Researcher: The target is the chemotaxis protein CheW from Gammaproteobacteria: MDIQALAKDIPAEGEYSLEGIDFITSGKQYLTFLLGDEQYAVDILCVEEIRSWEQPTVIPNAPKYVKGVINMRGIIVPIIDLRLKFKVCDAIYNEFTVVIVLTVELDEHTRTIGFVVDAVSDVLNAEDNEIKKSPYFGGCVPQAYIDGLINVGTKVVTLLNVETLQLIEKHKVD

The starting minibinder is: SPDAAELMLLNIALRLYGRNRPFRFDSVEEVSENEHVYTFKSSDDKYIIIAILGRNDKGEWYIREIRPEERRQ

Computed backbone of the complex, before any changes:
């Protein structure tokens, strides 16, 4: 990945404006993040906020991947460690560790859940025809969580299904 | 002015919330040499983005928090 490409999308201080930046108007946008060395993504419209890791309030008897809850402006938000849930890498907690807070609309209500990841990476724009079906074999992440794969340069980004993600605290992935 | 590493993180904040409305840089509070709080406002001043960046002991910037700020009338 060319880190210089990221830098040229950021305007200078005092001259900052997104008004006139012509982003691709078709397709969807995704927040990309890391679990270990692998890139994942979620629909950016579901992202409520991004926060650095802080130890949440522990829930007694919860599975290890349920780290606890936080109070986010009066709303109780469960915090799920995706690294532990998917068993894709060690769960290291450092200053780059973030909680991506998603708000997912369901049939009759809305659910807000925080997901611990190793770092956020970028915002990716992709059209539906750029999303390839997930592999039928291998991998730690169950197929039910995967909407598809997106090629970005030499890297592959795994697109996660946010509706399936919001169920993660209620049952084990296996 | 922000350095290159800060600018890359601020780009995430602006792309996260700036899709449907333009935002402009409003202010930066340098809480310390290792913590900067950036505020961006939409052109109509109705919406605010807060980006709090931290700097570790190796001089690396990271996201402490990126959020919209809810505003009363």
């Amino acid at each position: 990945m060319d880190i210089q490409a990221l830098a040229k999308d950021i305007p200078a201080e005092g001259e900052y404006s997104l008004e006139g930046i012509d982003f691709i108007t078709s397709g969807k946008q995704y927040l990309t993040f890391l679990l270990g060395d692998e890139q994942y993504a979620v629909d950016i419209l579901c992202v409520e906020e991004i926060r650095s890791w802080e130890q949440p309030t522990v829930i007694p008897n919860a599975p290890k991947y349920v780290k606890g809850v936080i109070n986010m402006r009066g709303i109780i938000v469960p915090i799920i460690d995706l690294r532990l849930k998917f068993k894709v890498c060690d769960a290291i907690y450092n200053e780059f560790t973030v909680v991506i807070v998603l708000t997912v609309e369901l049939d009759e209500h809305t659910r807000t859940i925080g997901f611990v990841v190793d770092a956020v990476s970028d915002v990716l724009n992709a059209e539906d025809n750029e999303i390839k079906k997930s592999p039928y074999f291998g991998g730690c992440v169950p197929q039910a969580y995967i909407d598809g794969l997106i090629n970005v340069g030499t890297k592959v980004v795994t697109l996660l299904n946010v509706e399936t993600l919001q169920l993660i605290e209620k049952h084990k992935v296996d | 002015s922000p350095d290159a590493a800060e600018l890359m993180l601020l780009n995430i904040a602006l792309r996260l919330y700036g899709r449907n409305r333009p935002f402009r840089f409003d202010s930066v509070e340098e809480v310390s040499e290792n913590e900067h709080v950036y505020t961006f406002k939409s052109s109509d001043d109705k919406y605010i983005i807060i980006a709090i960046l931290g700097r570790n002991d190796k001089g690396e910037w990271y996201i402490r928090e990126i959020r919209p700020e809810e505003r009363r009338q």

Modeller: Every structure and binding effect discussed here is a computational prediction, not a measurement.

Researcher: The first trial makes binder changes Phe23→Met and Glu65→Asp. Phe23, in the first strand, grazes target Tyr16; Glu65, in the fourth, sits near the similarly charged target Glu49. Would one anticipate weaker binding?

Modeller: Yes, much weaker binding is anticipated, with no reliable placement on the target. Aspartate keeps the negative charge, but either change could be responsible.

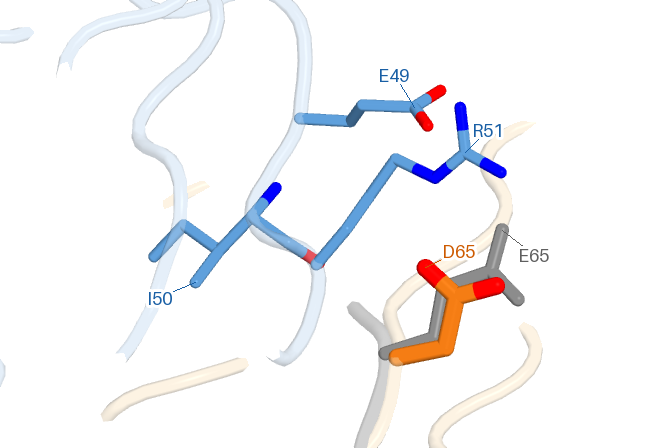
Glu65→Asp overlaid on the earlier pose near target Glu49 and Arg51, with the old side chain gray, the new orange and the target blue. Dashes in these pictures mark polar contacts in a single prediction; the text goes by what most predictions agree on, which may be fewer bonds.

Researcher: Do Ser1→Gln and Arg64→Glu cost us binding? Ser1 has no lasting target contact, while Arg64's backbone hydrogen-bonds to target Ser52.

Modeller: Yes, a large loss is predicted. The complex is too uncertain to interpret, and the old contacts don't explain why, since glutamate offers the same backbone.

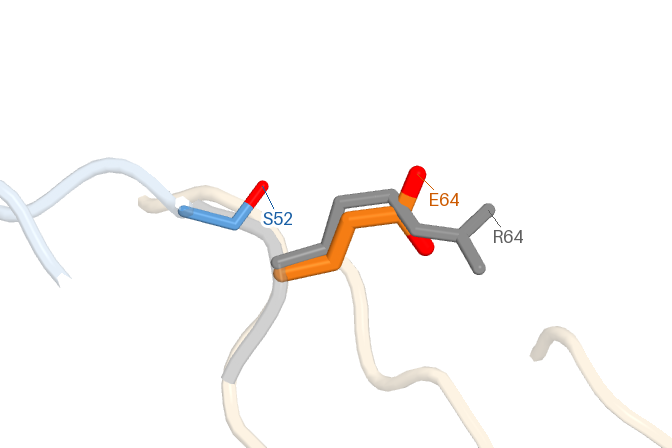
Arg64→Glu overlaid on the earlier pose beside target Ser52.

Researcher: How would you label Arg19→Trp with Glu60→Gln: gain, loss or neutral? Arg19 is an unengaged loop residue; Glu60 rests against target Phe96, near target Glu95.

Modeller: A large predicted loss, again without a dependable binding mode. Removing a possible repulsion is evidently not enough, and tryptophan may be too bulky.

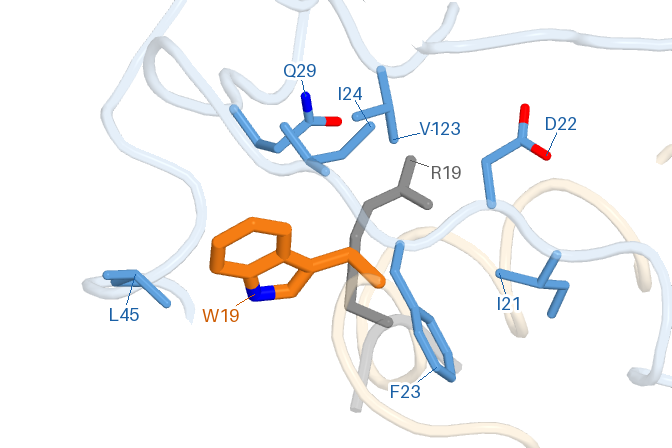
Arg19→Trp with target residues including Gln29, Leu45 and Val123.

Researcher: Now Leu7→Ile, Met8→Arg and Leu16→Ile, in the binder's first helix. Leu7 touches target Ile10, Met8 target Leu6, and Leu16 target Ile44, Val47 and Ile50. Should we expect weaker binding?

Modeller: No, better binding is expected, and this becomes the running best. The binder repositions: Ile7 only brushes target Ile10, Arg8 hydrogen-bonds to the backbone of target Ser121, and Ile16 keeps its hydrophobic partners. Binder Ile12 also reaches target Val120 and Asp122. The helix probably seats better, though no single change can take credit.

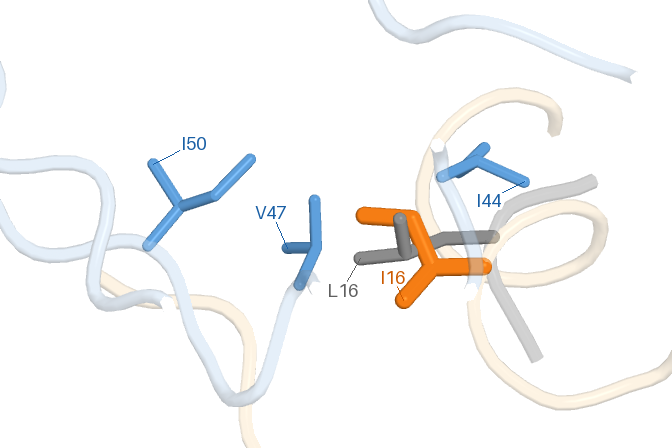
Leu16→Ile against target Ile44, Val47 and Ile50.

Researcher: On that design, do Arg15→Ser and Glu65→Leu cost anything? Helix residue Arg15 now contacts target Tyr16 and Val123, and Glu65 still neighbours target Glu49.

Modeller: No, the pair gains predicted binding and is carried forward. In an adjusted pose, Ser15 keeps target Val123, Leu65 lies against target Glu49 and Arg51, and binder Ile63 meets target Ile50. Leucine may help by replacing repulsion with nonpolar contact, although serine could contribute too.

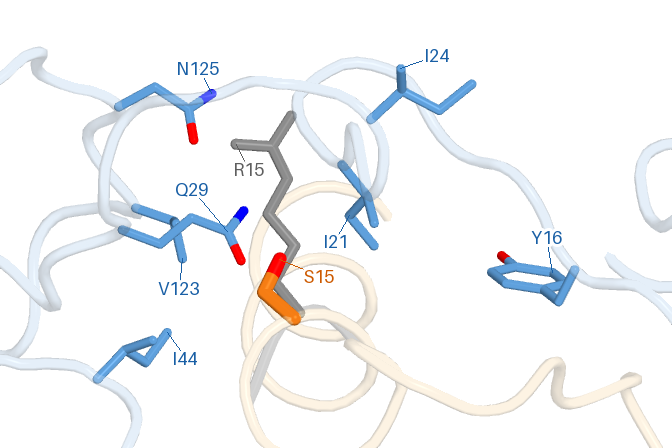
Arg15→Ser with target residues including Tyr16, Ile44 and Val123.

Researcher: Gain, loss or neutral for Phe23→Leu with Leu65→Lys? Phe23 is now clear of the target, and Leu65 has the contacts just described.

Modeller: Loss, predicted to be large. Leu23 skims target Gly20, Lys65 sits near the positive target Arg51, and binder Ile12 leaves target Val120. With both charges nearby, position 65 may suit an uncharged residue, but losing Phe23 could also matter.

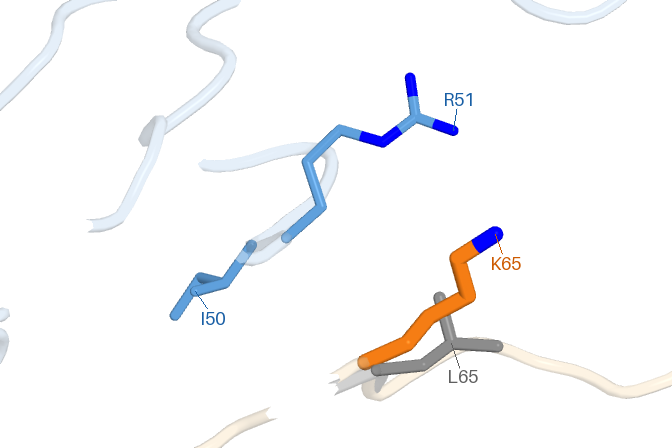
Leu65→Lys near target Ile50 and Arg51, with the old binder overlaid on the new pose.

Researcher: Would Ser1→Thr and Arg67→Lys be expected to bind less well? Ser1 is free; Arg67, in the fourth strand, touches target Glu49 near target Arg73.

Modeller: No, comparable binding is expected, so the running best stands. Thr1 stays free, and despite some movement Lys67 retains target Glu49, suggesting either long, positive side chain serves.

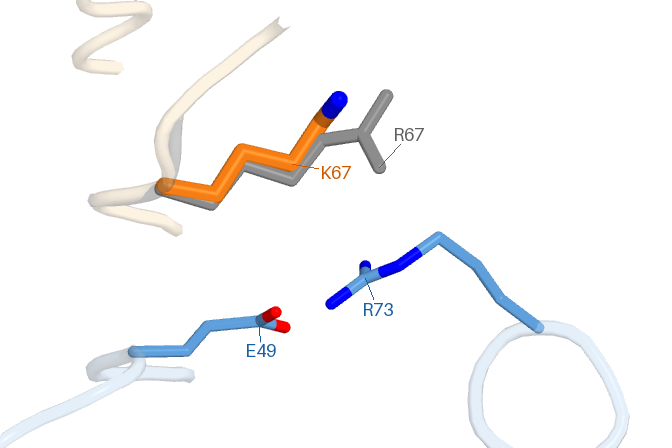
Arg67→Lys with target Glu49 and Arg73.

Researcher: Is there a cost to Glu60→Asn with Ile66→Lys? Glu60 contacts target Phe96, and Ile66 pairs its backbone with target Ile50.

Modeller: Yes, a heavy predicted cost, with no trustworthy pose. A charge at 66 might disturb the paired strand, but both failing variants that replace Glu60 leave that position under suspicion too.

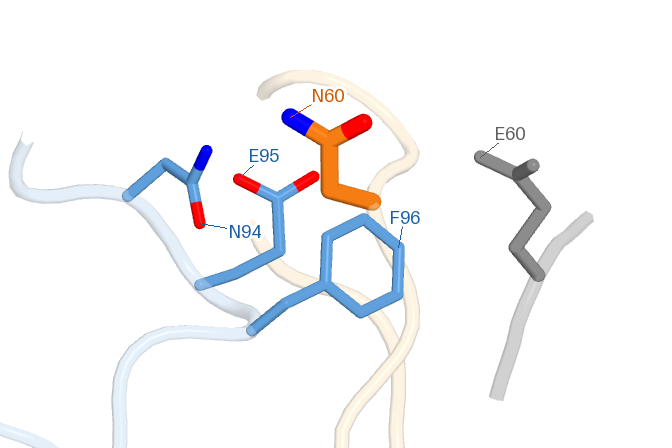
Glu60→Asn overlaid on the earlier pose near target Asn94, Glu95 and Phe96.

Researcher: What label fits Glu6→Arg with Asn56→His? Glu6, in the helix, makes no stable target contact; Asn56, in the third strand, nestles against target Glu95 and hydrogen-bonds to it.

Modeller: A large computed loss. The binder moves, Arg6 remains unengaged, and His56 keeps the hydrogen bond without the close packing. Asparagine may fit better, but that small difference hardly explains the drop.

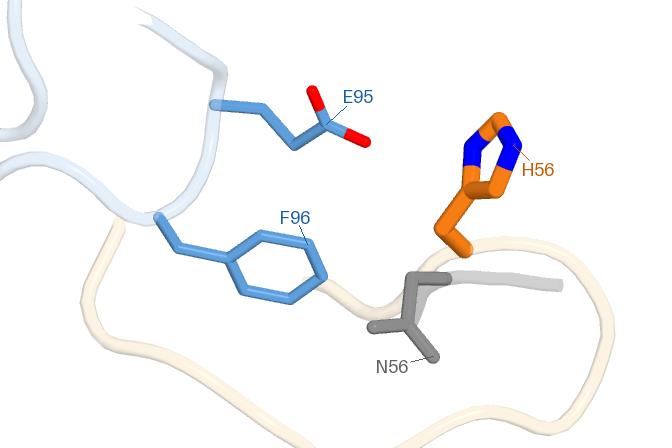
Asn56→His beside target Glu95 and Phe96.

Researcher: Would you anticipate weaker binding from Phe23→His and Arg67→Trp? Phe23 is off the interface, while Arg67 leans on target Glu49.

Modeller: Yes, far weaker binding is anticipated. In a displaced pose, His23 grazes the target's Ile21 and Phe23, and binder Ile7 reaches target Tyr16, but Trp67 disengages. Losing the Glu49 contact may hurt, as may replacing a phenylalanine that could support the binder's fold.

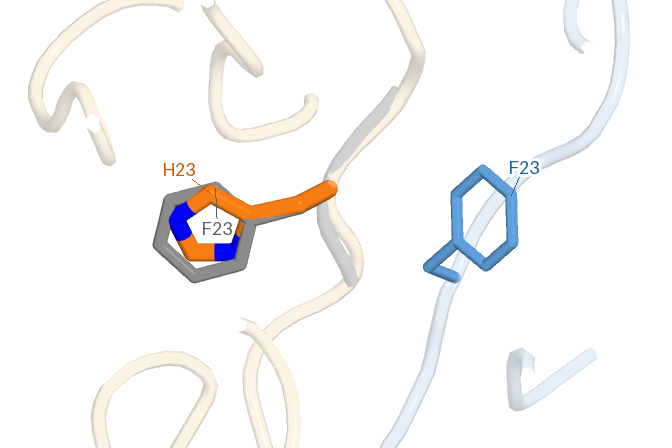
Binder Phe23→His near the target's own Phe23, with the old binder overlaid on the new pose.

Researcher: Do Leu14→Phe and Tyr17→Trp cost us? In the helix, Leu14 touches target Leu18, and Tyr17 lies against target Glu48, hydrogen-bonding to its backbone.

Modeller: Yes, predicted binding falls, though more moderately. Phe14 loses contact, and Trp17 meets target Val47 and Glu49 without the hydrogen bond. Binder Ile16 trades target Ile50 for Leu31, while binder Ile12 and Arg19 lose target Asp122 and Leu45, respectively. The larger rings probably unseat the helix.

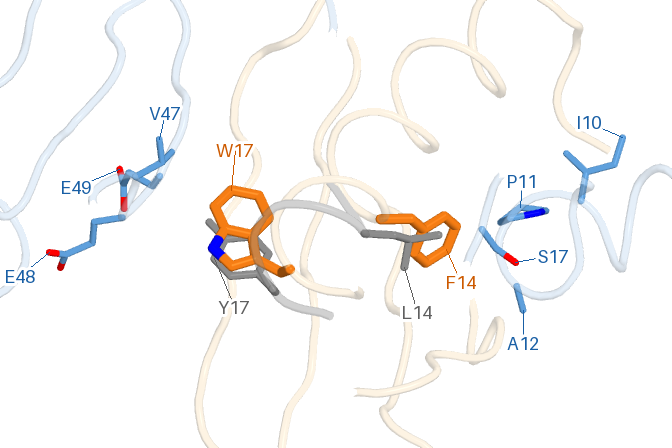
Tyr17→Trp and Leu14→Phe with target residues including Ile10, Val47, Glu48 and Glu49.

Researcher: How do you classify Arg64→Asp with Pro68→Lys? Arg64 bonds to target Ser52 through its backbone, and Pro68, further along that strand, brushes target Glu48.

Modeller: A predicted gain, and the new running best. Asp64 keeps the backbone pairing and makes another hydrogen bond to target Ser52. Lys68 has no lasting contact, and binder Leu14 leaves target Leu18 as the binder resettles. Given the earlier glutamate result, negative charge alone is an unlikely explanation; aspartate's shorter reach or removing proline from the strand may help.

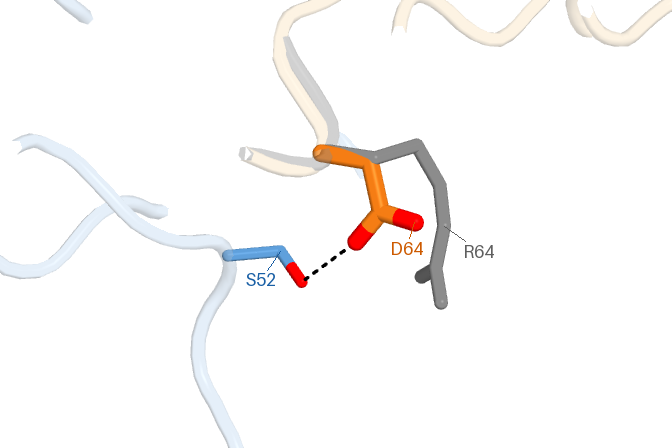
Arg64→Asp beside target Ser52, with the old binder overlaid on the new pose.

Researcher: Should Ile16→Val with Phe23→Val bind less well than that? Ile16 contacts target Ile44, Val47 and Ile50; Phe23 contacts none.

Modeller: Yes, much less well, by prediction. The binder reorients, Val23 meets target Tyr16, and Val16 misses target Ile50. Valine may be too short to span that hydrophobic patch, though the Phe23 change clouds the comparison.

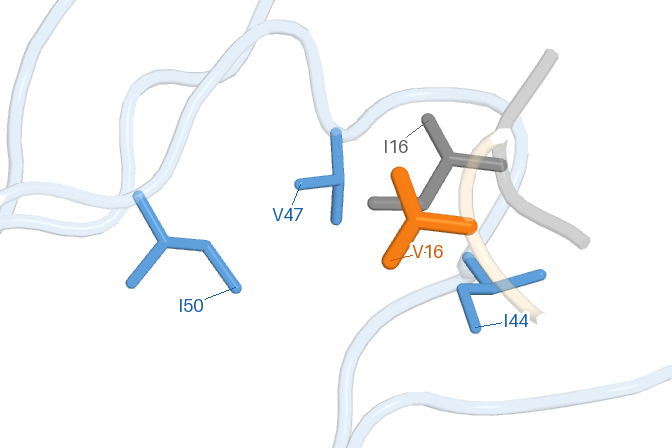
Ile16→Val with target Ile44, Val47 and Ile50.

Researcher: Any cost from Ala4→Pro and Ser15→Asn? Both are in the helix, Ala4 unengaged and Ser15 against target Val123.

Modeller: No cost; predicted binding holds, and neither is adopted. Pro4 stays unengaged, Asn15 keeps target Val123, and binder His36 picks up target Met1. Position 15 seems to accept either small polar residue.

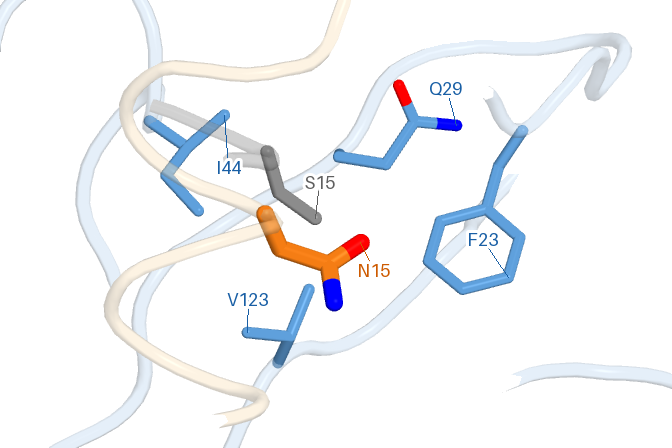
Ser15→Asn with target residues including Gln29, Ile44 and Val123.

Researcher: Gain, loss or neutral for Arg8→Tyr with Phe23→Glu? Arg8 touches target Ala7 and bonds to target Ser121's backbone; Phe23 remains unengaged.

Modeller: A large modelled loss. Tyr8 keeps that bond and contacts target Asp122, while Glu23 skims target Ser17 and Leu18. The rearranged binder gains contacts through Ile12 and Leu14, but its Tyr17 and Arg19 lose packing against target Glu48 and Leu45. Every Phe23 replacement accompanies a steep decline, suggesting a structural role, although none is tested alone.

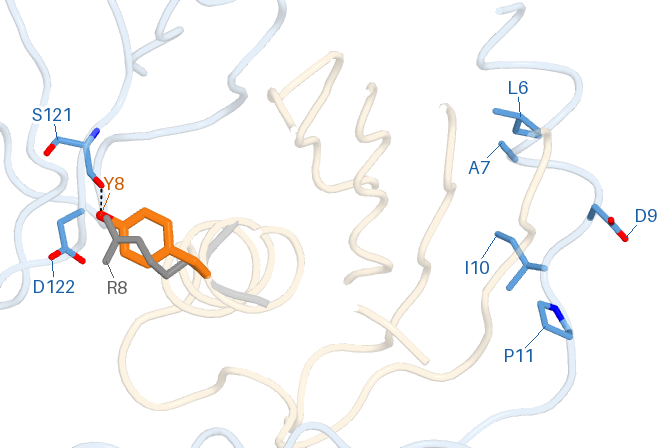
Arg8→Tyr with target residues including Ala7, Ser121 and Asp122.

Researcher: Would one anticipate weaker binding with Asn11→Phe and Pro22→Met? Helix residue Asn11 touches target Tyr16; loop residue Pro22 is free.

Modeller: No, similar binding is anticipated, so the running best stays. Phe11 contacts target Ile3, Leu6, Ala7, Ile10, Tyr16 and Phe23, Met22 reaches target Asp22 and Ile24, and the binder's N-terminus engages too. However, the pose changes and binder Arg8 loses its bond to target Ser121, perhaps offsetting these additions.

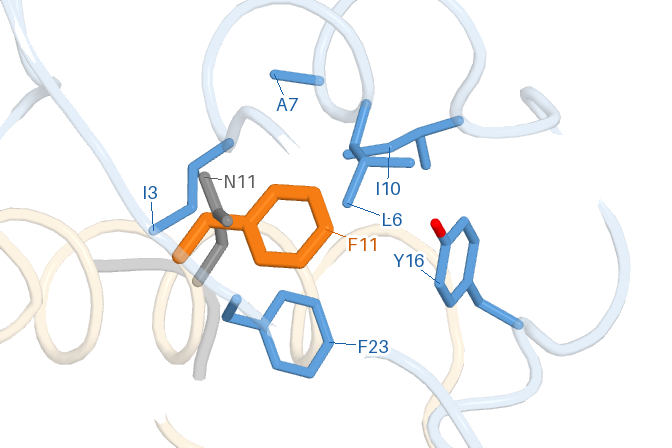
Asn11→Phe among target Ile3, Leu6, Ala7, Ile10, Tyr16 and Phe23.

Researcher: Which design is best overall?

Modeller: The one carrying Leu7→Ile, Met8→Arg, Arg15→Ser, Leu16→Ile, Arg64→Asp, Glu65→Leu and Pro68→Lys. It has a confidently modelled interface and is predicted to bind far better than the start.

Its sequence is: SPDAAEIRLLNIALSIYGRNRPFRFDSVEEVSENEHVYTFKSSDDKYIIIAILGRNDKGEWYIDLIRKEERRQ

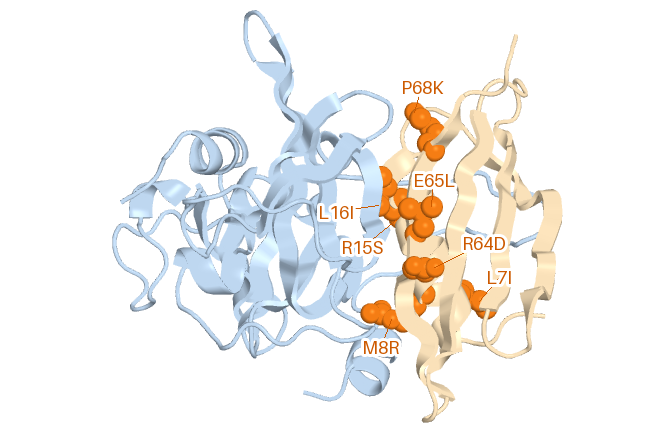
The final complex, with the target pale blue, the binder pale orange and side chains differing from the start as orange spheres.

Researcher: What does this target want from a binder?

Modeller: The predictions favor a helix and a strand working together. On the binder's helix, they favor isoleucine-sized hydrophobes at 12 and 16, covering target Val120, Ile44, Val47 and Ile50, and a small polar residue at 15. Binder Arg8 and Tyr17 bond to the target backbone at Ser121 and Glu48, and the neighbouring loop's Arg19 bonds to target Gln29.

On the strand, binder Asp64 and Ile66 pair with target Ser52 and Ile50, supported by hydrophobic Ile63, uncharged Leu65, and arginine or lysine at 67. Binder Asn56, Glu60 and Tyr62 cover target Glu95 and Phe96.

Since the changes come in groups, the cautions are tentative: avoid charge at 65 or 66, shrinking 16, tryptophan at 17, 19 or 67, and replacing binder Phe23 or Glu60. Extra contacts with the target's N-terminal region bring no predicted advantage here.